# Reading an antibody interface on a ChrR-like cupin

The target is a ChrR-like cupin domain-containing protein from Actinomycetota. Its site centres on a helix, with neighbouring loops and strands alongside. The binder is an antibody Fv.

Target sequence: MTTVTAPTDTLDTTQFDWIPLGNGVAFKPLAFGPGDVRQLLLRVEPGTVVSRHRHTGDVHAFNIDSWMAVGDEPCVIHIRVSGELQNLADDGTVVGSTDTASMHRRYLAWCESTGTSPHPLLKDHPQQR

Starting design: VH: QVQLVQSGAEVKKPGASVKVSCKASGYGATRPIIQWVRQAPGQGLEWMGEIFYRLGYKEYTENFKDRVTMTRDTSTSTVYMELSSLRSEDTAVYYCARGVLDGDGDFYMDVWGQGTLVTVSS VL: DIQMTQSPSSLSASVGDRVTITCGASENISSDLNWYQQKPGKAPKLLIYGASNLEDGVPSRFSGSGSGTDFTLTISSLQPEDFATYYCQNSYRLPYTFGQGTKVEIK

Computed backbone of the complex, before any changes:
Amino acid sequence: MTTVTAPTDTLDTTQFDWIPLGNGVAFKPLAFGPGDVRQLLLRVEPGTVVSRHRHTGDVHAFNIDSWMAVGDEPCVIHIRVSGELQNLADDGTVVGSTDTASMHRRYLAWCESTGTSPHPLLKDHPQQR
Amino acid sequence: QVQLVQSGAEVKKPGASVKVSCKASGYGATRPIIQWVRQAPGQGLEWMGEIFYRLGYKEYTENFKDRVTMTRDTSTSTVYMELSSLRSEDTAVYYCARGVLDGDGDFYMDVWGQGTLVTVSS
Amino acid sequence: DIQMTQSPSSLSASVGDRVTITCGASENISSDLNWYQQKPGKAPKLLIYGASNLEDGVPSRFSGSGSGTDFTLTISSLQPEDFATYYCQNSYRLPYTFGQGTKVEIK
């Protein structure tokens, strides 16, 4: 079987940094798309307590490496998310949110601070001209 | 080591524009995310926006997005903040600061310019 | 926007006193909170980043604590050079809003 891959269009995440999100979570971006859609690899360290939250859009997640409750290895998850991730107070009220634009900014800030160039497929957010 | 030097004080009339420069020097100056913060007399600090020095990405608060333009000149290690349609309430000291995203994911402003007083009076 | 509320707005203290300033965020900001000191006529100076990390060159009498929505800056033994205004800042998400400030004055 023959596959055709354009060298500049190939996303090889093995060379990406894990970008910290705090509290035992880091990510590698895979795509930032229109309609508030993003795909990420998430790495969750053993013992991490995930904050209470709600997704306003679709979530498709697949564990790639380890489960969060198994052993002392980090858990790696492929996730495709649309819409906001809403942070929730104890009473269930929305106290904040993150979205594709905020994650894209975090990626660009990491690139700027580390002196790396963003990958051409990840450089521009669709809503930026 | 790293220093941010801003342009001098300005006196403007309402309706005019002002362009404040912020020049970075010293080790590590080539990778700053420059933050702009203002402080009206006797008041607190107000975050206005940011510009990525190398990549050129920009973000402004809603309050300023229609009146502020941030630009950079990579050849001189200088960023600029231009505020148009000035009003008397824009009288303030305008600071630039270096934003740092460190290896642990913390973001903070570790180096500040000396401030630029802009006075808007009729 | 994330609202940052400091308490008190001002306080008077003597050299040697323990001083505590609080900062409340309108939403959970994890540990993404910074503290700055500003003296009259001067630019702000970073003291604490990431809620509890002391910036290089800042005296060890300064400490920060808290996470989520409630944060505290403590000066364990106030010195003459510590009379200033202190600001907290959200660094969780844009805009990176500041608290209104707490002025620490000599008694």

Every structure and binding outcome here is computed, and none has been measured. Antibody residues are marked VH or VL and numbered sequentially along each chain; unmarked residues belong to the target. Each trial is compared with the template, the best design so far.

## Trial 1

Problem: A variant has tyrosine in place of VH Pro32 and valine in place of VH Leu55. Would dropping it mean missing a better binder?

Solution: No, predicted binding is about the same, so the template stands. VH Tyr32 adds a backbone hydrogen bond to Glu112, which proline only grazes. VH Val55 keeps leucine's backbone bond to Glu112 and packs against Leu108 and Pro118. However, VH Arg54 loses its bonds to the Cys111 and Thr116 backbones, perhaps cancelling any gain.

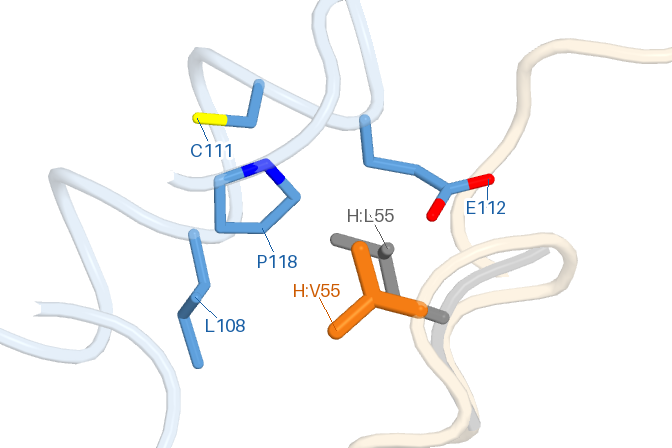
Valine (orange) in place of VH Leu55 (gray), with target residues Leu108, Cys111, Glu112 and Pro118 (blue). Throughout, dashed lines are the polar contacts of just the one model drawn; the discussion ignores those that don't recur across predictions.

## Trial 2

Problem: Would tryptophan in place of VL Glu27, with serine in place of VL Arg93, disrupt binding?

Solution: No, predicted binding improves, and both substitutions enter the template. Glutamate rests against Val95, whereas tryptophan covers Gly96 too; a broad ring plausibly suits this uncharged surface. VL Ser93 gives up arginine's faint contact with Ser97. Neither substitution is tested alone here.

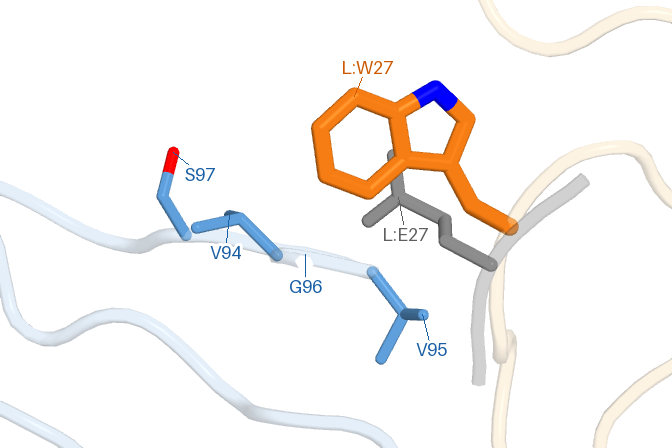
Tryptophan in place of VL Glu27, beside Val95, Gly96 and Ser97.

## Trial 3

Problem: With methionine in place of VH Pro32 and tyrosine in place of VL Ile29, does the variant retain, exceed or fall short of the template's binding?

Solution: It exceeds it in the prediction, and both substitutions carry forward. Isoleucine has no lasting target contact, but VL Tyr29 hydrogen-bonds to Ser51, packs against Ser51 and Asn87, and pairs its backbone with Val95. VH Met32 gains a backbone bond to Glu112 as VH Tyr53 loses one. Either substitution could contribute.

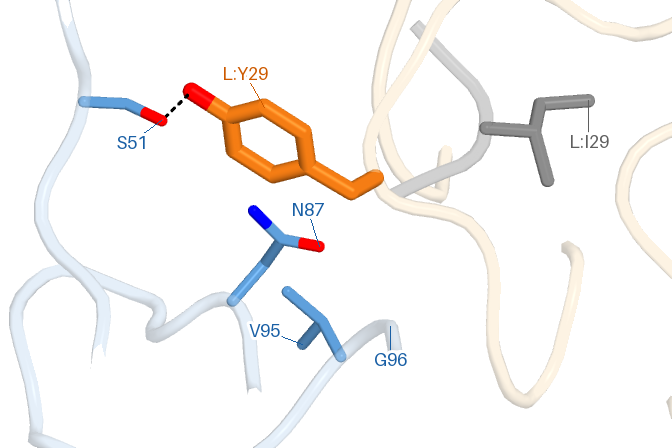
Tyrosine in place of VL Ile29, with Ser51, Asn87 and Val95.

## Trial 4

Problem: Would skipping alanine in place of VH Gly103, with glutamate in place of VH Asp104, forfeit a better binder?

Solution: No, modelled binding is similar, and the template stays. Both CDR-H3 positions merely brush the target around Pro20, before and after, so their side chains probably matter little.

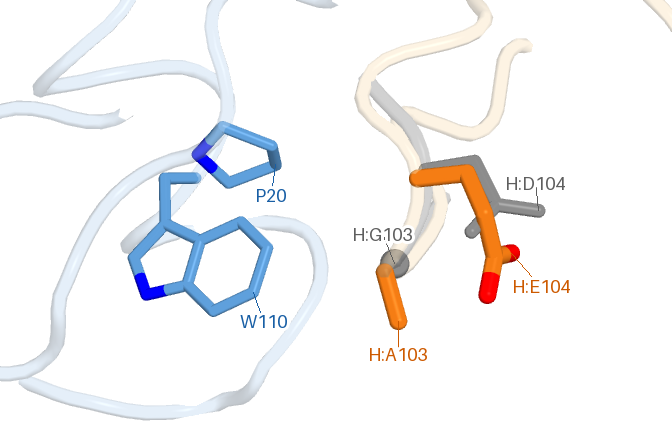
Alanine in place of VH Gly103 and glutamate in place of VH Asp104, near Pro20 and Trp110.

## Trial 5

Problem: Would tyrosine in place of VH Leu101 disrupt binding?

Solution: No, predicted binding looks undisturbed, and the template keeps leucine. This CDR-H3 leucine packs against Arg106, Ala109 and Trp110 and makes a backbone hydrogen bond to Ser113. Tyrosine keeps only Ala109, and VH Gly105 loses its bond to Arg106. The contacts do not explain the unchanged outcome.

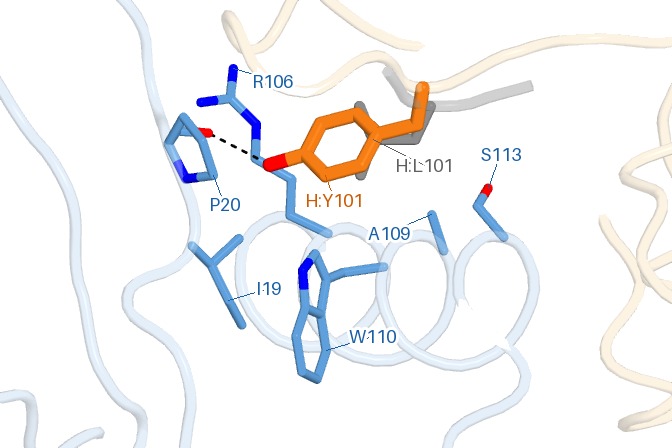
Tyrosine in place of VH Leu101, with Arg106, Ala109, Trp110 and Ser113.

## Trial 6

Problem: Determine whether arginine in place of VL Ser93 retains, exceeds or falls short of the template's binding.

Solution: It is predicted to exceed it, so the original arginine returns to the template. Serine has no stable contact, while arginine hydrogen-bonds to Thr98 and the Ser97 backbone and leans on Ser102. Its length and polar tip seem to suit this patch. It only grazed the target in the starting design, so the intervening substitutions may help position it.

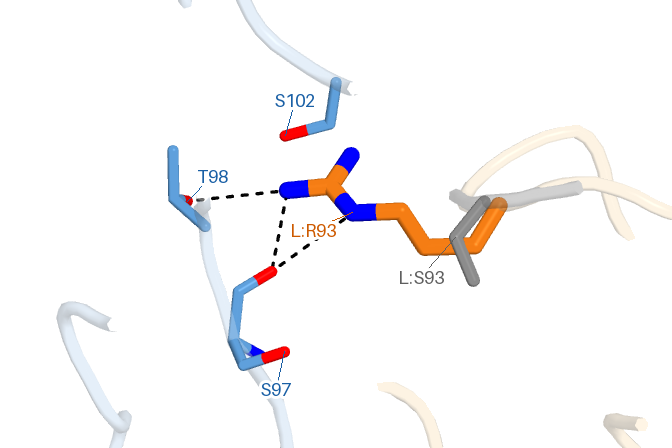
Arginine in place of VL Ser93, with Ser97, Thr98 and Ser102.

## Trial 7

Problem: Would dropping asparagine in place of VH Thr30, with tyrosine in place of VH Leu101, mean missing a better binder?

Solution: No, predicted binding declines, and both are dropped. VH position 30 skims Glu112 either way. Tyrosine gains a hydrogen bond to Arg105 but loses leucine's contacts with Trp110 and Ser113, making it the likelier cause, though unproven.

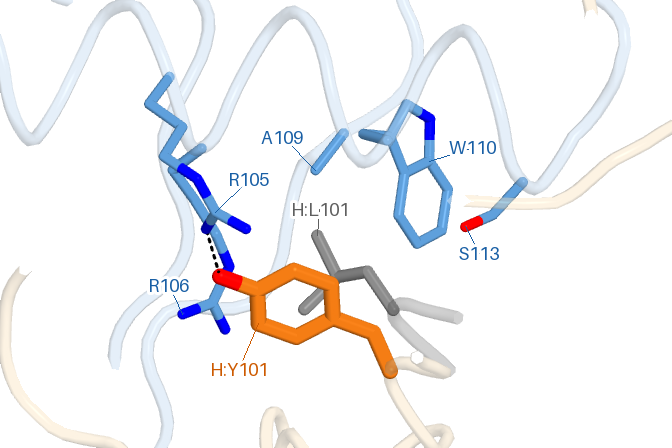
Tyrosine in place of VH Leu101, with Arg105, Trp110 and Ser113.

## Trial 8

Problem: Would tyrosine in place of VH Leu101, with serine in place of VH Gly103, disrupt binding?

Solution: Yes, modelled binding weakens, so the template stands. Tyrosine hydrogen-bonds to Arg106 but again lets go of Trp110 and Ser113. Serine grazes Pro20 and loses glycine's faint contact with Trp110. This trial cannot separate their effects.

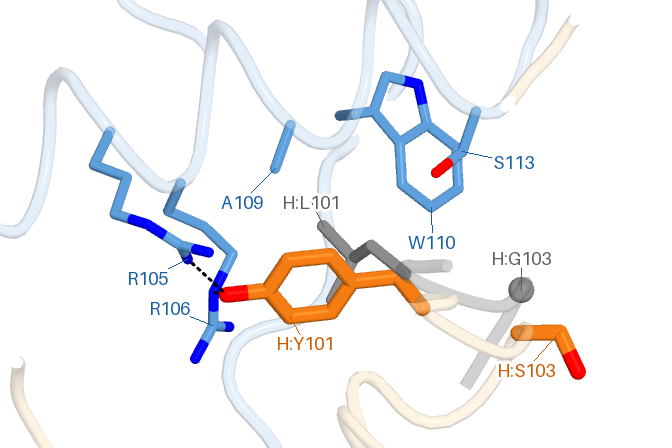
Tyrosine in place of VH Leu101 and serine in place of VH Gly103, near Arg106, Ala109 and Trp110.

## Trial 9

Problem: With tyrosine in place of VH Leu101 and leucine in place of VH Met109, does the variant match, exceed or fall short of the template?

Solution: Its predicted binding falls short, and neither substitution is kept. Tyrosine bonds to Arg105 and preserves the Ser113 backbone bond, but loses Trp110. VH position 109 has no lasting target contact with either side chain, so any effect there is probably indirect.

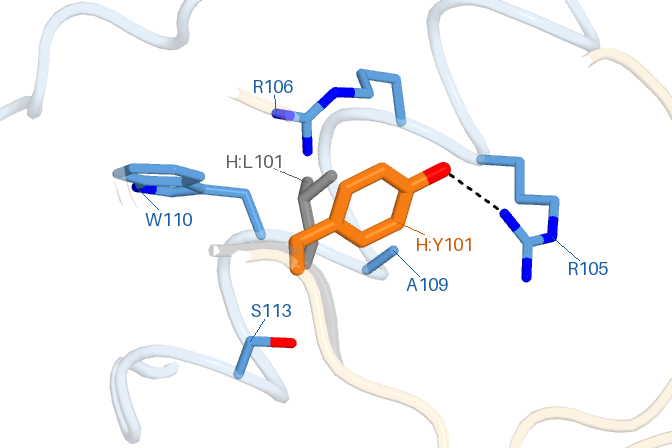
Tyrosine in place of VH Leu101, with Arg105, Ala109, Trp110 and Ser113.

## Trial 10

Problem: Would leaving out serine in place of VH Gly103 mean overlooking a better binder?

Solution: No, it is expected to bind about the same, and glycine stays. Both residues only brush Pro20 and Trp110. This points to tyrosine as the source of the decline in trial 8.

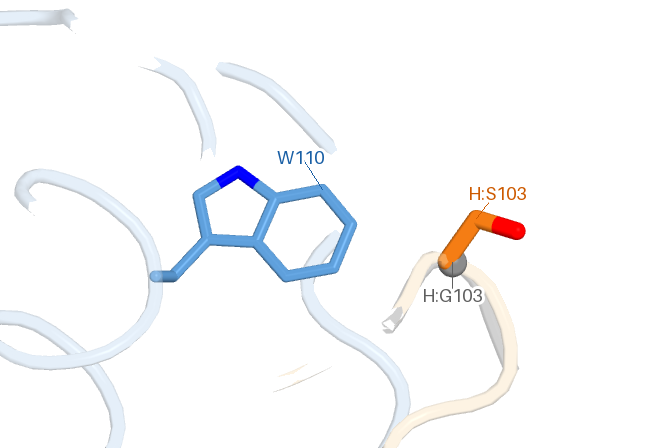
Serine in place of VH Gly103, near Trp110.

## Trial 11

Problem: Would tyrosine in place of VH Leu101, alone on the current template, disrupt binding?

Solution: Yes, predicted binding drops, and leucine remains. Tyrosine keeps leucine's packing partners and hydrogen-bonds to Arg106 and the Pro20 backbone, but loses the Ser113 bond. Extra hydrogen bonds need not mean a better fit. The contacts leave unclear why the earlier template tolerates this substitution in trial 5.

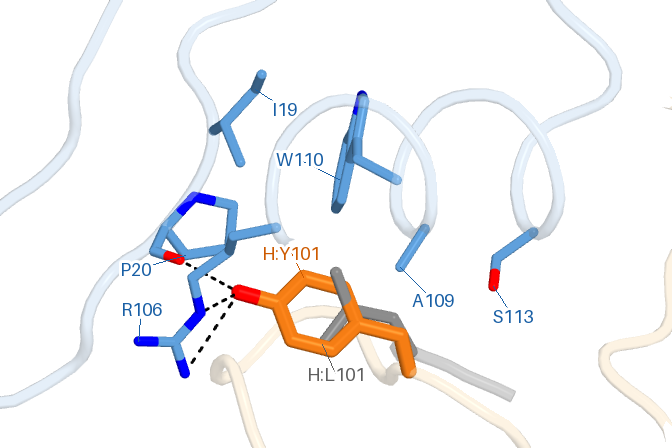
Tyrosine in place of VH Leu101, with Pro20, Arg106, Trp110 and Ser113.

## Trial 12

Problem: Determine whether phenylalanine in place of VL Tyr29 retains, exceeds or falls short of the template's binding.

Solution: It falls far short in the prediction, so tyrosine stays. Removing just the hydroxyl ends the contacts with Ser51, Asn87 and Val95. VL Arg93 also shifts from Thr98 and Ser102 towards Ser97 and Asp99. The hydroxyl's bond to Ser51 probably anchors this part of CDR-L1.

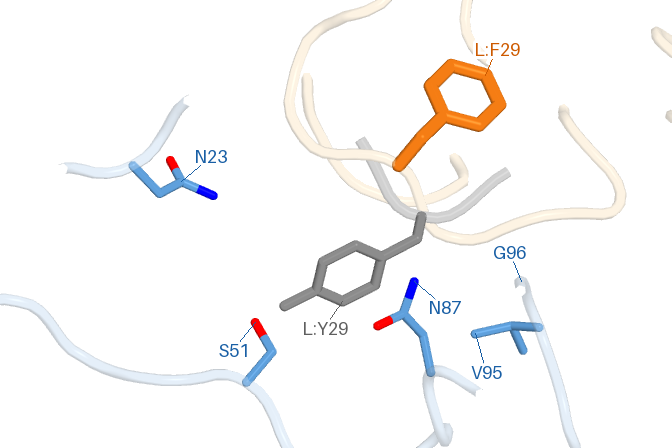
Phenylalanine in place of VL Tyr29, with Ser51, Asn87 and Val95.

## Trial 13

Problem: Would dropping threonine in place of VL Tyr29 mean missing a better binder?

Solution: No, predicted binding declines sharply, and the template stands. Threonine holds none of tyrosine's contacts, and VL Trp27 and VL Tyr92 lose packing against Ser97 and Gly96, respectively. Threonine has a hydroxyl but is presumably too short to deliver it to Ser51.

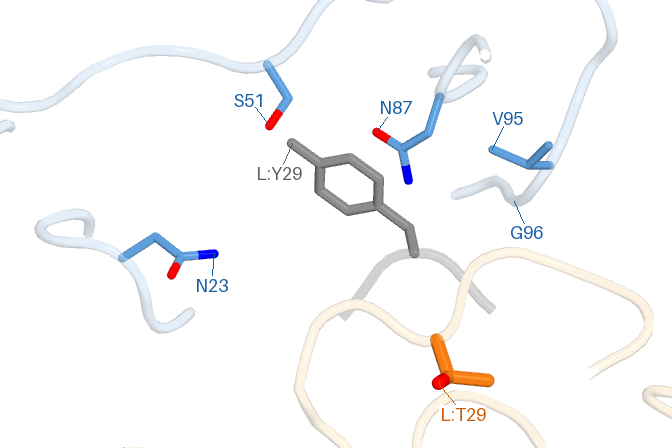
Threonine in place of VL Tyr29, with Ser51, Asn87, Val95 and Gly96.

## Trial 14

Problem: Would serine in place of VH Ala29, with tyrosine in place of VH Leu101, disrupt binding?

Solution: Yes, computed binding is weaker, and neither is adopted. VH position 29 has no stable target contact either way. Tyrosine bonds to Arg105 and Arg106 but loses Trp110 and Ser113. Given trial 11, it probably accounts for the decline.

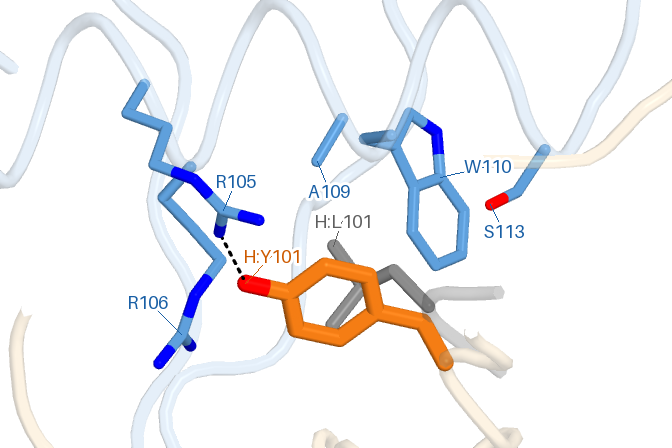
Tyrosine in place of VH Leu101, with Arg105, Arg106, Trp110 and Ser113.

## The final design

The best design is the template from trial 6, confidently modelled and predicted to bind far better than the start. It has methionine in place of VH Pro32, tryptophan in place of VL Glu27 and tyrosine in place of VL Ile29.

Final sequence: VH: QVQLVQSGAEVKKPGASVKVSCKASGYGATRMIIQWVRQAPGQGLEWMGEIFYRLGYKEYTENFKDRVTMTRDTSTSTVYMELSSLRSEDTAVYYCARGVLDGDGDFYMDVWGQGTLVTVSS VL: DIQMTQSPSSLSASVGDRVTITCGASWNYSSDLNWYQQKPGKAPKLLIYGASNLEDGVPSRFSGSGSGTDFTLTISSLQPEDFATYYCQNSYRLPYTFGQGTKVEIK

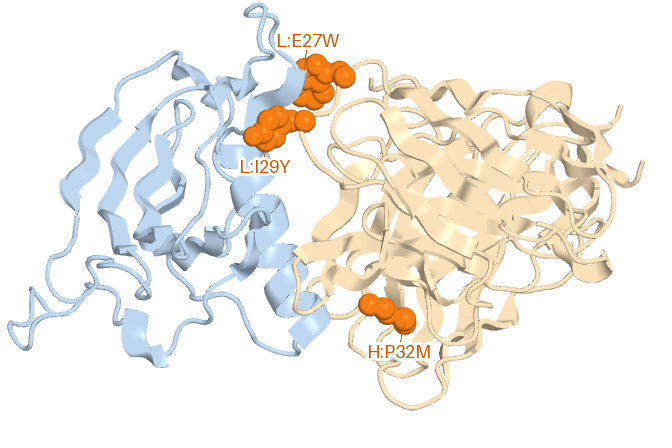
The whole final complex, with the target pale blue, the binder pale orange and side chains that differ from the start as orange spheres.

## What this target wants

Along the helix, the predictions favor leucine at VH position 101, against Arg106, Ala109 and Trp110. The modelled interface also rests on residues never varied here: VH Glu50 forms a salt bridge with Arg105, VL Tyr96 hydrogen-bonds to it, VH Ile33 and VH Phe52 supply nonpolar packing, and VH Arg54 bonds to the target's backbone.

Beside the helix, the predictions favor tyrosine at VL position 29, apparently for both its reach and its hydroxyl, and a long, polar arginine at VL position 93. Tryptophan at VL position 27 covers Val95 to Ser97, although its benefit, like that of VH Met32, is never isolated.

The predictions argue most strongly against phenylalanine or threonine at VL position 29, and also against tyrosine at VH position 101, which never helps. Conservative substitutions at VH positions 103 and 104, on the interface's edge, bring no predicted gain.